Substitutions in a minibinder designed against RsfS

The target was the ribosomal silencing factor RsfS from Bacteroidota.

Target sequence: MNDTKNLVETITKGIQEKKGHGIVIADLSKIDGTICQYFVICHGNSPQQVEAIAESVSDYVREIHGEKPINCAGLGNNLWVAIDYADVLVHIFIPETREYYDLEHLWEDAKLTRIADLD

Starting binder sequence: QRRKRREKRKTALIVSIAKKMIKRLEEVENDDDDDDDDDDEEEKKKKRKKLVERYKEFLEFMEELFGGSPEYKEEFEEILEILESYQ

Predicted complex (target, then binder):
């Protein structure tokens, strides 16, 4: 549990390093009791920034926790990149794709914590 | 041990996704906002089709994320069939 929160903090720092926007941490632990603990949701303003954010997150997690992603989806077109860290799923969108899927509304019954944008 | 935790977590996430998608589709089906609007059925059908398409795309993306694992394939197919029943 505490290790998972530390992972979320590291992911957040990785997103912030590349100026990711609209960071939302969704705490899913209370919904079904057996789901992954968190989604971390953000966006970059271009596919290139989405890729840079994804790389930064991976670098930060590797450096601080020694962990690699279990898998990634969406690399290439970078309209939506997801990174599977077991207890935490990271979702990095361009703005149009974030609005289209609207995960925050789908999981509106989760505890949502919004992190203010840096700069 | 790590694989078992990973499988348990993925199964729980798939079930949670299915529950939320069905709930949203049922909200569209049971929306009682415009009893006096005669073109309501066409708009409701259009909204439902868009939502089903979105959710199928979502599930396909999640299948990619999970590596297309055979142990989850049956569950994804069941969810897709349920979603298609709302079209």
């Amino acid at each position: 549990m505490n290790d998972t929160k530390n992972l979320v903090e590291t992911i957040t720092k990785g997103i912030q390093e590349k100026k990711g926007h609209g960071i939302v941490i969704a705490d899913l632990s209370k919904i079904d009791g057996t789901i992954c603990q968190y989604f971390v949701i953000c966006h970059g303003n271009s596919p290139q920034q989405v890729e840079a954010i994804a790389e930064s997150v991976s670098d930060y997690v590797r450096e601080i926790h020694g962990e690699k992603p279990i898998n990634c989806a969406g690399l290439g077109n970078n309209l939506w990149v997801a990174i599977d860290y077991a207890d935490v799923l990271v979702h990095i969108f361009i703005p149009e794709t974030r609005e289209y899927y609207d995960l925050e509304h789908l999981w509106e019954d989760a505890k949502l914590t919004r992190i203010a944008d840096l700069d | 041990q790590r694989r078992k935790r990973r499988e348990k977590r993925k199964t729980a996430l798939i079930v949670s996704i299915a529950k939320k998608m069905i709930k949203r589709l049922e909200e569209v089906e049971n929306d009682d906002d415009d009893d006096d609007d005669d073109d309501d059925e066409e708009e409701k059908k259009k909204k439902r089709k868009k939502l089903v398409e979105r959710y199928k795309e979502f599930l396909e993306f999640m299948e990619e994320l999970f590596g297309g694992s055979p142990e989850y394939k049956e569950e994804f197919e069941e969810i897709l069939e349920i979603l298609e029943s709302y079209q």

All structures and binding effects described here were computed, and would need to be confirmed by experiment.

Trial 1 introduced p.Ala12Leu and p.Arg24Tyr into helix 1 of the starting binder, the initial reference. Ala12 had rested against target Thr34 and Ile35, while Arg24 hydrogen-bonded to target His105 and touched Leu106. The pair was expected to leave affinity about the same and was not kept. Leu12 retained only Ile35, and Tyr24 only packing against His105, suggesting that the lost interactions were minor or compensated.

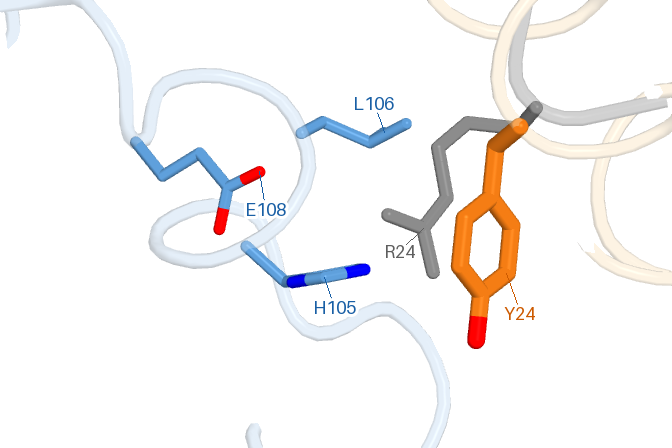
The p.Arg24Tyr site beside target His105 and Leu106, with the old side chain in gray, the new one in orange and target residues in blue. Dashes in these pictures mark polar contacts in a single prediction; the text counts only contacts that most of the models share.

Trial 2 combined p.Lys19His in helix 1 with p.Leu65Tyr in helix 2. Lys19 had formed a salt bridge with target Asp32, and Leu65 lay across target strand residues Cys72, Ala73, Ala82, Asp84 and Leu89. The calculation strongly disfavored the pair. His19 made no lasting contact, Tyr65 packed only against Ala73, and the binder shifted. Tyrosine may have been too bulky for this surface, although the missing salt bridge could also have contributed.

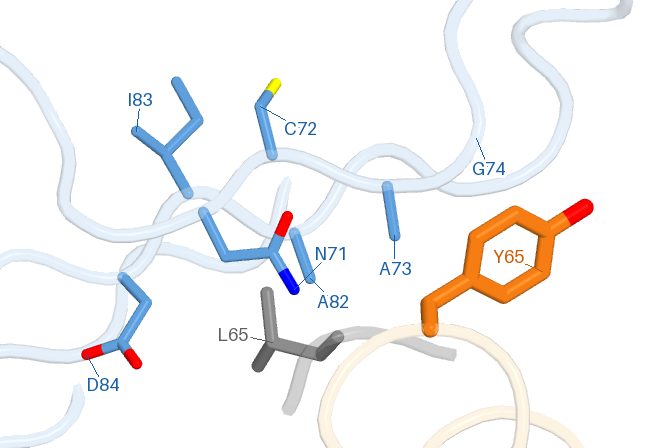
The p.Leu65Tyr site with target Cys72, Ala73, Ala82 and Asp84.

In trial 3, p.Ile17Met replaced a helix 1 residue that touched target Trp107. The substitution was expected to enhance affinity, and this design became the reference. Met17 stayed against Trp107, and binder Ser16 gained a hydrogen bond to the same tryptophan. The flexible, unbranched methionine may have fitted the indole ring more easily than isoleucine.

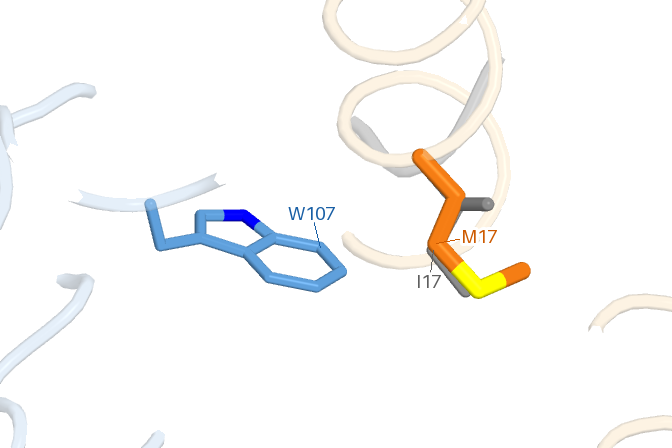
The p.Ile17Met site beside target Trp107.

Trial 4 paired p.Ser16Leu in helix 1 with p.Glu43Gln in helix 2. Ser16 had hydrogen-bonded to target Trp107, whereas Glu43 had no stable target partner. The pair was disfavored by the calculation. Leu16 packed against target Ile31 and Trp107, but the hydrogen bond disappeared and binder Phe58 lost contact with Trp107. Crowding around the tryptophan was a possible cause, though neither substitution was tested alone.

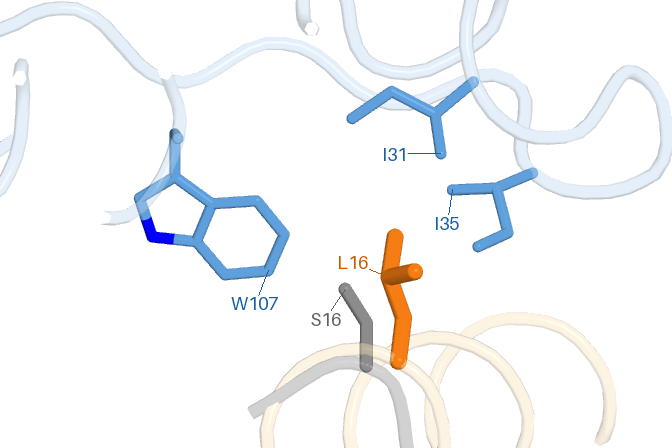
The p.Ser16Leu site with target Ile31, Ile35 and Trp107.

Trial 5 made p.Arg9Lys in helix 1 and p.Arg54Ile in helix 2. Arg9 had touched target Cys36 and formed a salt bridge with Asp87; Arg54 lay against target Tyr100 and Tyr101, hydrogen-bonding to the Tyr100 backbone. Together they were expected to reduce affinity. Lys9 preserved the salt bridge and Ile54 the tyrosine packing, but the hydrogen bonds from binder positions 54 and 16 were lost, which may have contributed.

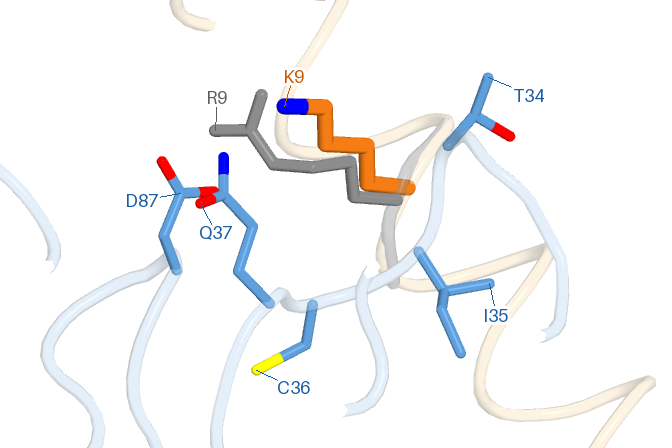
The p.Arg9Lys site with target Ile35, Cys36 and Asp87.

Trial 6 tested p.Lys10His in helix 1, where lysine formed a salt bridge with target Asp84. The calculation disfavored it. His10 reached Asp84 through a hydrogen bond instead, and binder Ser16 lost its bond to target Trp107. A shorter, mostly uncharged histidine was probably a poorer partner for the carboxylate.

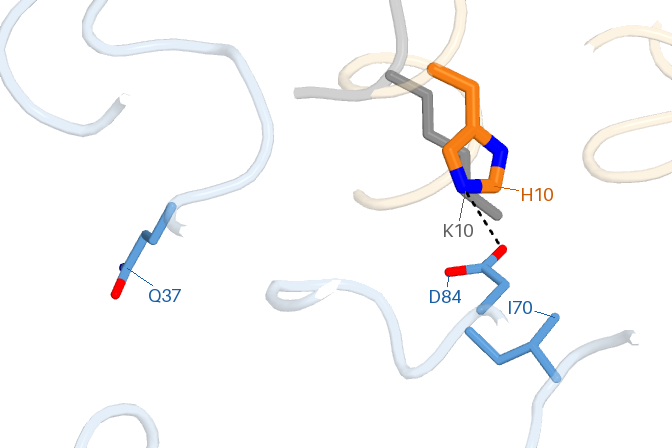
The p.Lys10His site with target Gln37, Ile70 and Asp84.

Trial 7 joined p.Lys20Arg in helix 1 to p.Glu64Leu in helix 2. Lys20 had lain along target Leu106 and Trp107 and paired with Asp109, while Glu64 touched target Ala73 and bonded through its backbone to Asn71. Little change in affinity was expected, and the reference stood. Arg20 kept the lysine's contacts and added a hydrogen bond to the Leu106 backbone; Leu64 lost Ala73 but held Asn71. Conserving the salt bridge and the Asn71 bond apparently sufficed.

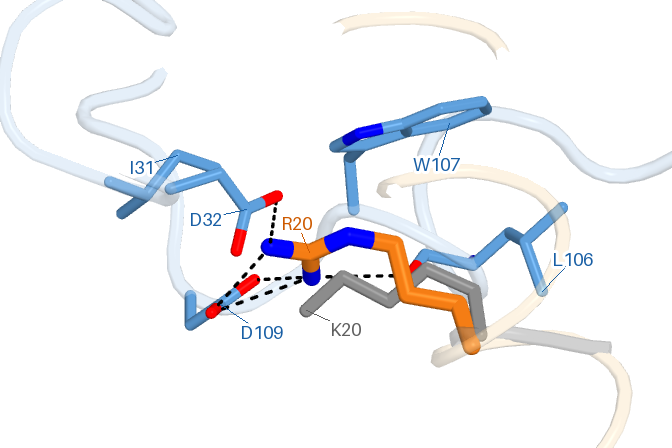
The p.Lys20Arg site with target Leu106, Trp107 and Asp109.

In trial 8, p.Phe58Gly changed a helix 2 residue seated among target Trp80, Tyr101, Leu103, Leu106 and Trp107. It was expected to reduce affinity. Glycine only grazed Trp80 and Tyr101. Binder Leu13, Met21 and Met62 picked up contacts around this hydrophobic patch, but these seemingly could not replace the buried ring.

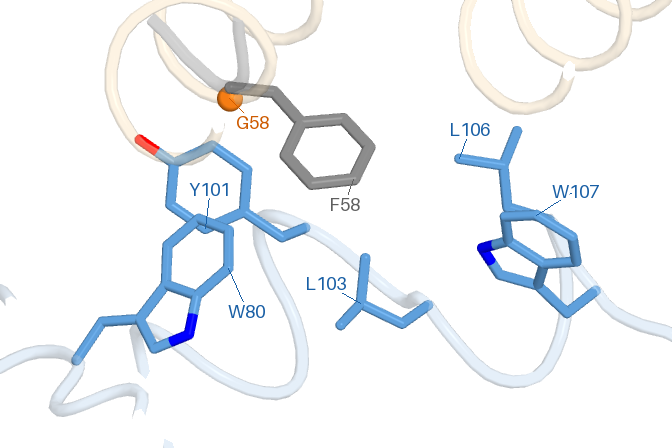
The p.Phe58Gly site among target Trp80, Tyr101, Leu103, Leu106 and Trp107.

Trial 9 combined p.Ser16Trp, at the helix 1 serine bonded to target Trp107, with p.Leu65Gly, at the helix 2 leucine covering the target strands around Ala73 and Ala82. The design was strongly disfavored by the calculation. Trp16 spread over target Thr34, Ile35, Cys36, Phe39 and Trp107, while Gly65 scarcely reached Cys72 and Ala73, and binder Lys10 lost its salt bridge. As in trial 2, lost leucine packing was a plausible cause, but the large tryptophan may also have disturbed its neighbors.

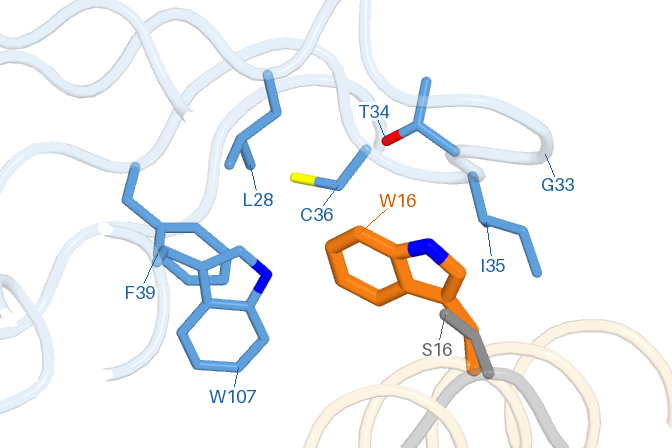
The p.Ser16Trp site with target Ile35, Phe39 and Trp107, with the old binder superimposed on the new pose.

Trial 10 introduced p.Leu13Val in helix 1, where leucine touched target Phe39, and p.Arg54Lys in helix 2, beside target Tyr100 and Tyr101. The calculation disfavored the combination. Lys54 reproduced the arginine's contacts, whereas Val13 met target Cys36 instead of Phe39, and binder Lys10 lost its salt bridge. This pointed to the shorter reach of valine, without isolating it.

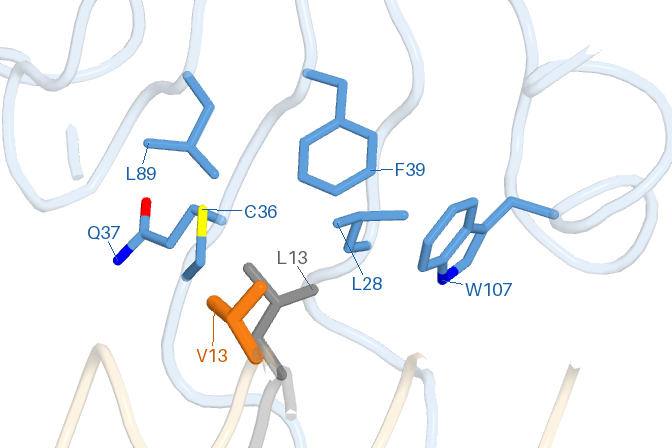
The p.Leu13Val site with target Cys36, Gln37 and Phe39.

Trial 11 placed p.Arg6Ile and p.Ala18Gly in helix 1. Arg6 had contacted target Ile70 and Ala86, and Ala18 had no persistent target contact. The pair was favored by the calculation and joined Met17 in the new reference. Ile6 kept only Ala86, and Gly18 remained without a partner. Binder Leu13 gained target Ile35, while Ser16 lost its hydrogen bond, which was evidently dispensable. These contacts did not clearly explain the gain, and neither substitution could be credited alone.

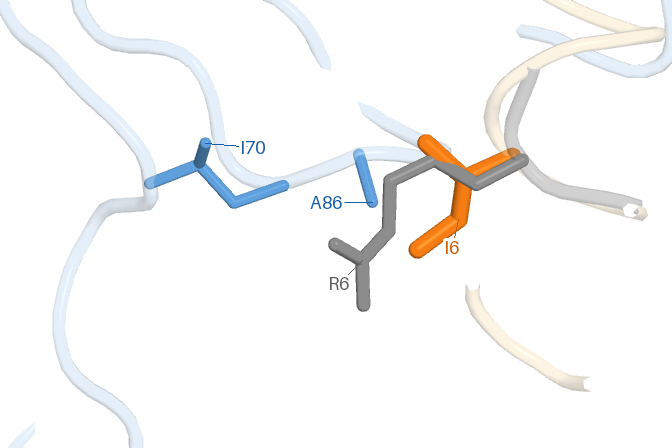
The p.Arg6Ile site beside target Ile70 and Ala86.

In trial 12, p.Glu53Lys reversed the charge of a helix 2 residue with no regular target partner. Expected affinity was essentially unchanged, so the substitution was not carried forward. Lys53 only brushed target Tyr100, and probably lay too far toward the rim for its charge to matter.

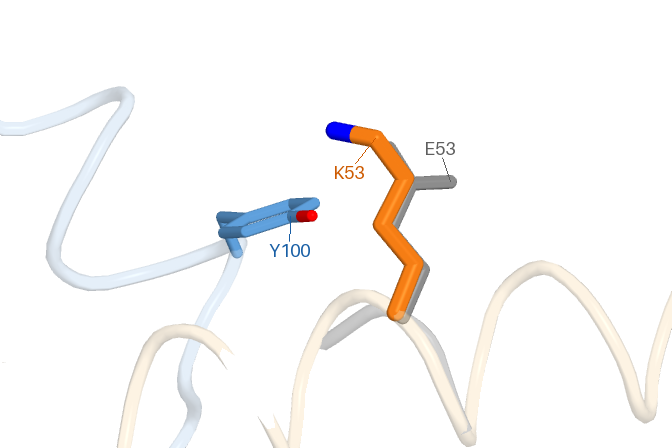
The p.Glu53Lys site near target Tyr100.

Trial 13 examined p.Phe61Ala in helix 2, where the ring covered target Ala73, Gly74, Trp80 and Ala82. It was expected to reduce affinity greatly. Ala61 retained only Trp80, the binder moved, and its Lys10 salt bridge broke. The small target residues probably formed a shallow platform that a broad ring could cover but a methyl group could not.

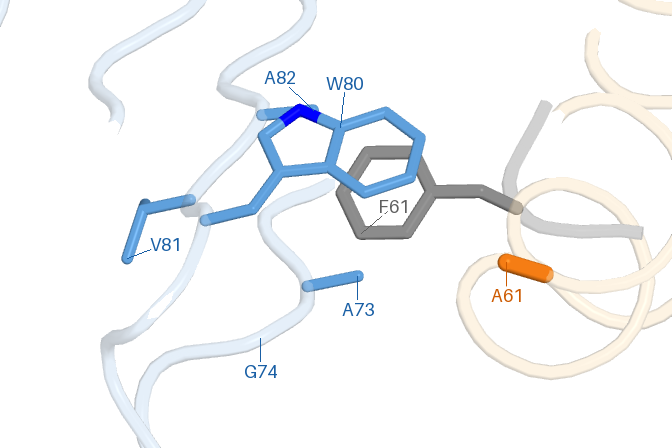
The p.Phe61Ala site with target Ala73, Gly74, Trp80 and Ala82.

Trial 14 made p.Met17Arg at the helix 1 position facing target Trp107. The calculation strongly disfavored it. Arg17 kept Trp107, hydrogen-bonded to the backbone of target Leu106 and formed a salt bridge with Asp109, yet binder Arg9 and Leu13 lost packing along the target loop from Ile35 to Gln37. The cost of partly burying a charge beside hydrophobic residues may have outweighed the added bonds.

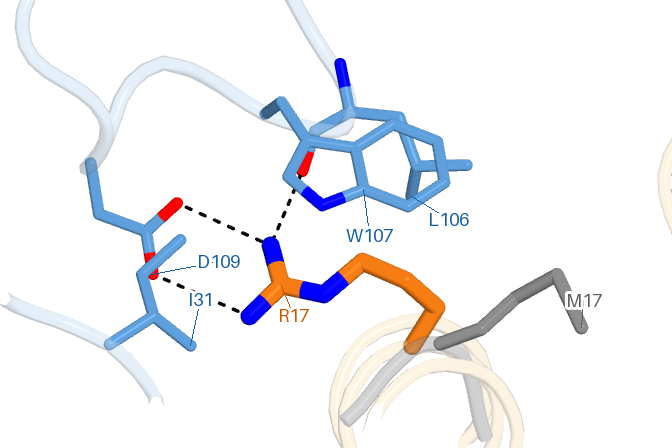
The p.Met17Arg site with target Leu106, Trp107 and Asp109.

In trial 15, p.Arg9Gln replaced the helix 1 arginine that touched target Ile35 and Cys36 and paired with Asp87. The calculation showed no clear preference, and the reference was retained. Gln9 gave up the packing but hydrogen-bonded to Asp87, while binder Arg5 took over the salt bridge, possibly compensating for the missing charge.

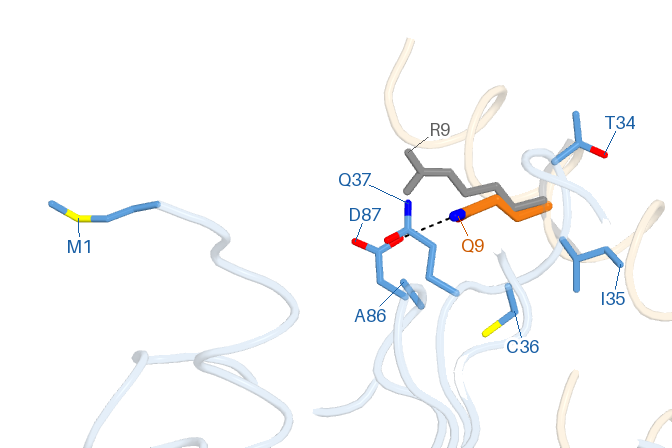
The p.Arg9Gln site with target Ile35, Cys36 and Asp87.

Trial 16 tested p.Lys10Val at the helix 1 lysine paired with target Asp84. A large reduction in affinity was expected. Val10 had no sustained target contact, and binder Arg9 and Leu13 lost some loop packing. Together with the histidine result, this suggested that Asp84 was best met by a long, positively charged side chain.

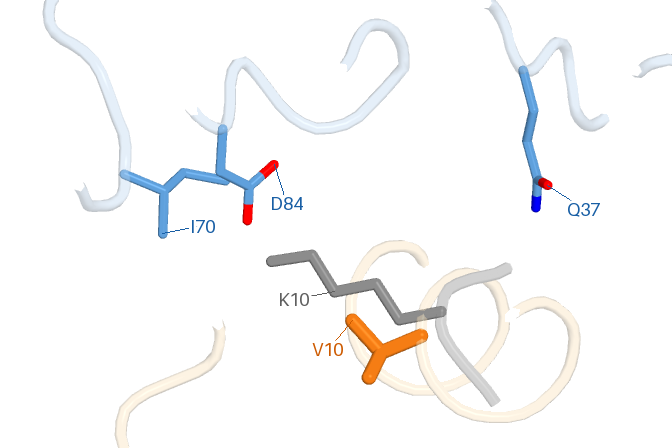
The p.Lys10Val site with target Gln37, Ile70 and Asp84.

Trial 17 introduced p.Lys20Met in helix 1, where lysine touched target Leu106 and Trp107 and formed a salt bridge with Asp109. It was neither favored nor disfavored by the calculation and was not kept. Met20 packed against the same residues and target Ile31, while binder Lys23 paired with Asp109. The charge at position 20 thus seemed replaceable when a neighbor could supply it.

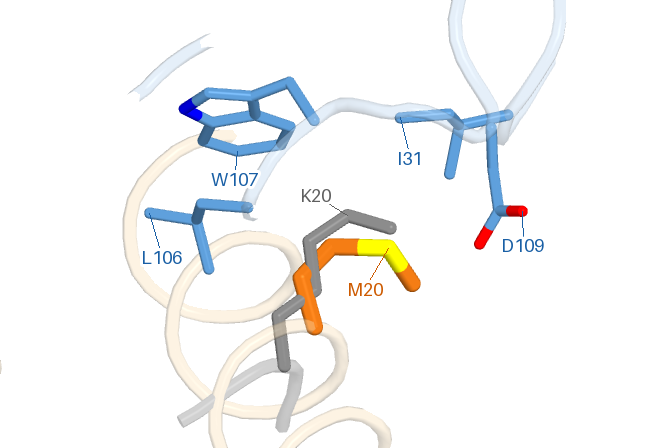
The p.Lys20Met site with target Ile31, Leu106, Trp107 and Asp109.

In trial 18, p.Phe66Ile altered a helix 2 residue resting on target Leu89. It was expected to reduce affinity sharply. Ile66 made only glancing contact with target Asp84 and Leu89, and binder Ala12 and Leu13 lost contacts with target Thr34, Ile35 and Gln37. The ring may have helped position both helices, since its limited target contact hardly explained so large an effect.

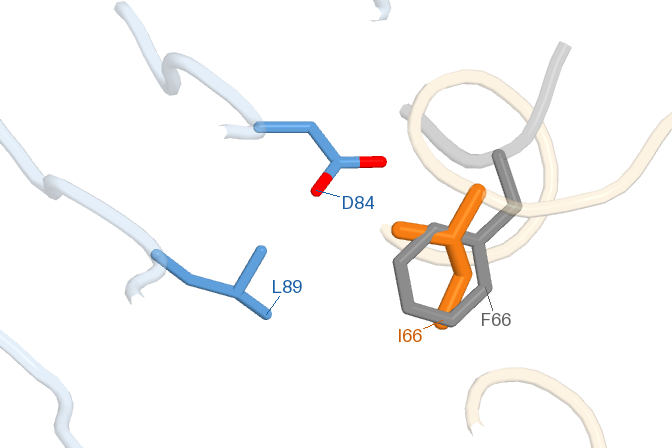
The p.Phe66Ile site beside target Asp84 and Leu89.

Trial 19 combined p.Arg54Thr and p.Glu64Pro in helix 2. Arg54 had engaged target Tyr100 and Tyr101, and Glu64 target Asn71 and Ala73. The pair was strongly disfavored by the calculation. Thr54 still touched both tyrosines and hydrogen-bonded to Tyr100, though no longer to its backbone; Pro64 kept the Asn71 bond but lost Ala73. Because leucine had been tolerated at position 64 despite the same loss, helix distortion by proline was plausible, although Thr54 may have shared the cost.

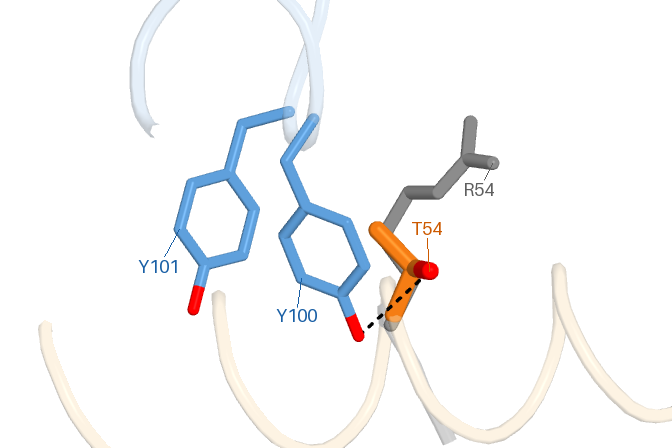
The p.Arg54Thr site beside target Tyr100 and Tyr101.

The best design overall was that of trial 11, carrying p.Arg6Ile, p.Ile17Met and p.Ala18Gly. The calculation strongly favored it over the starting binder, and its interface was predicted with confidence.

Final binder sequence: QRRKRIEKRKTALIVSMGKKMIKRLEEVENDDDDDDDDDDEEEKKKKRKKLVERYKEFLEFMEELFGGSPEYKEEFEEILEILESYQ

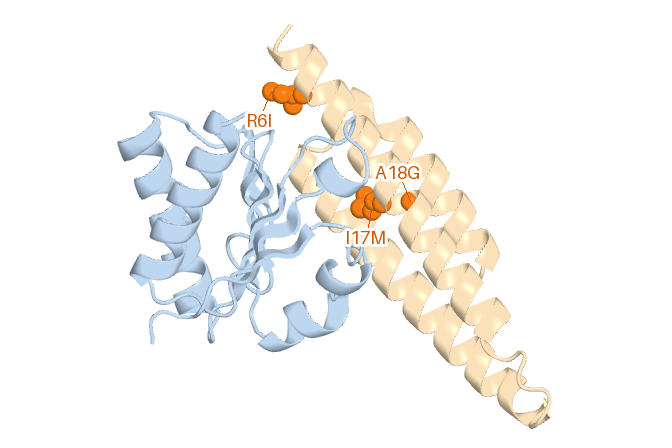
The final complex, with the target in pale blue, the binder in pale orange and side chains that differ from the start as orange spheres.

The predictions favored a binder with large hydrophobic side chains on helix 2: Phe58 in the patch around target Trp80 and Trp107, Phe61 over target Ala73 and Gly74, Phe66 against target Leu89 and, on evidence from paired substitutions, Leu65 across the adjoining strands. On helix 1 they favored a flexible, nonpolar Met17 against target Trp107, a positively charged Lys10 opposite target Asp84, and probably a leucine at position 13 to reach target Phe39. Binder Ile6 and Gly18 were supported only as a pair. Every design that replaced binder Arg54 was disfavored, though each also carried another substitution.

Binder positions 9, 12, 20, 24 and 53 tolerated at least some change, in certain cases with a neighbor taking over a salt bridge. The predictions argued against shrinking the interface phenylalanines, removing the charge at position 10 or adding one at position 17. With less certainty, they also argued against bulky residues at position 16, proline at 64, and tyrosine or glycine at 65. Added contacts did not by themselves raise expected affinity, particularly when existing packing was lost in exchange.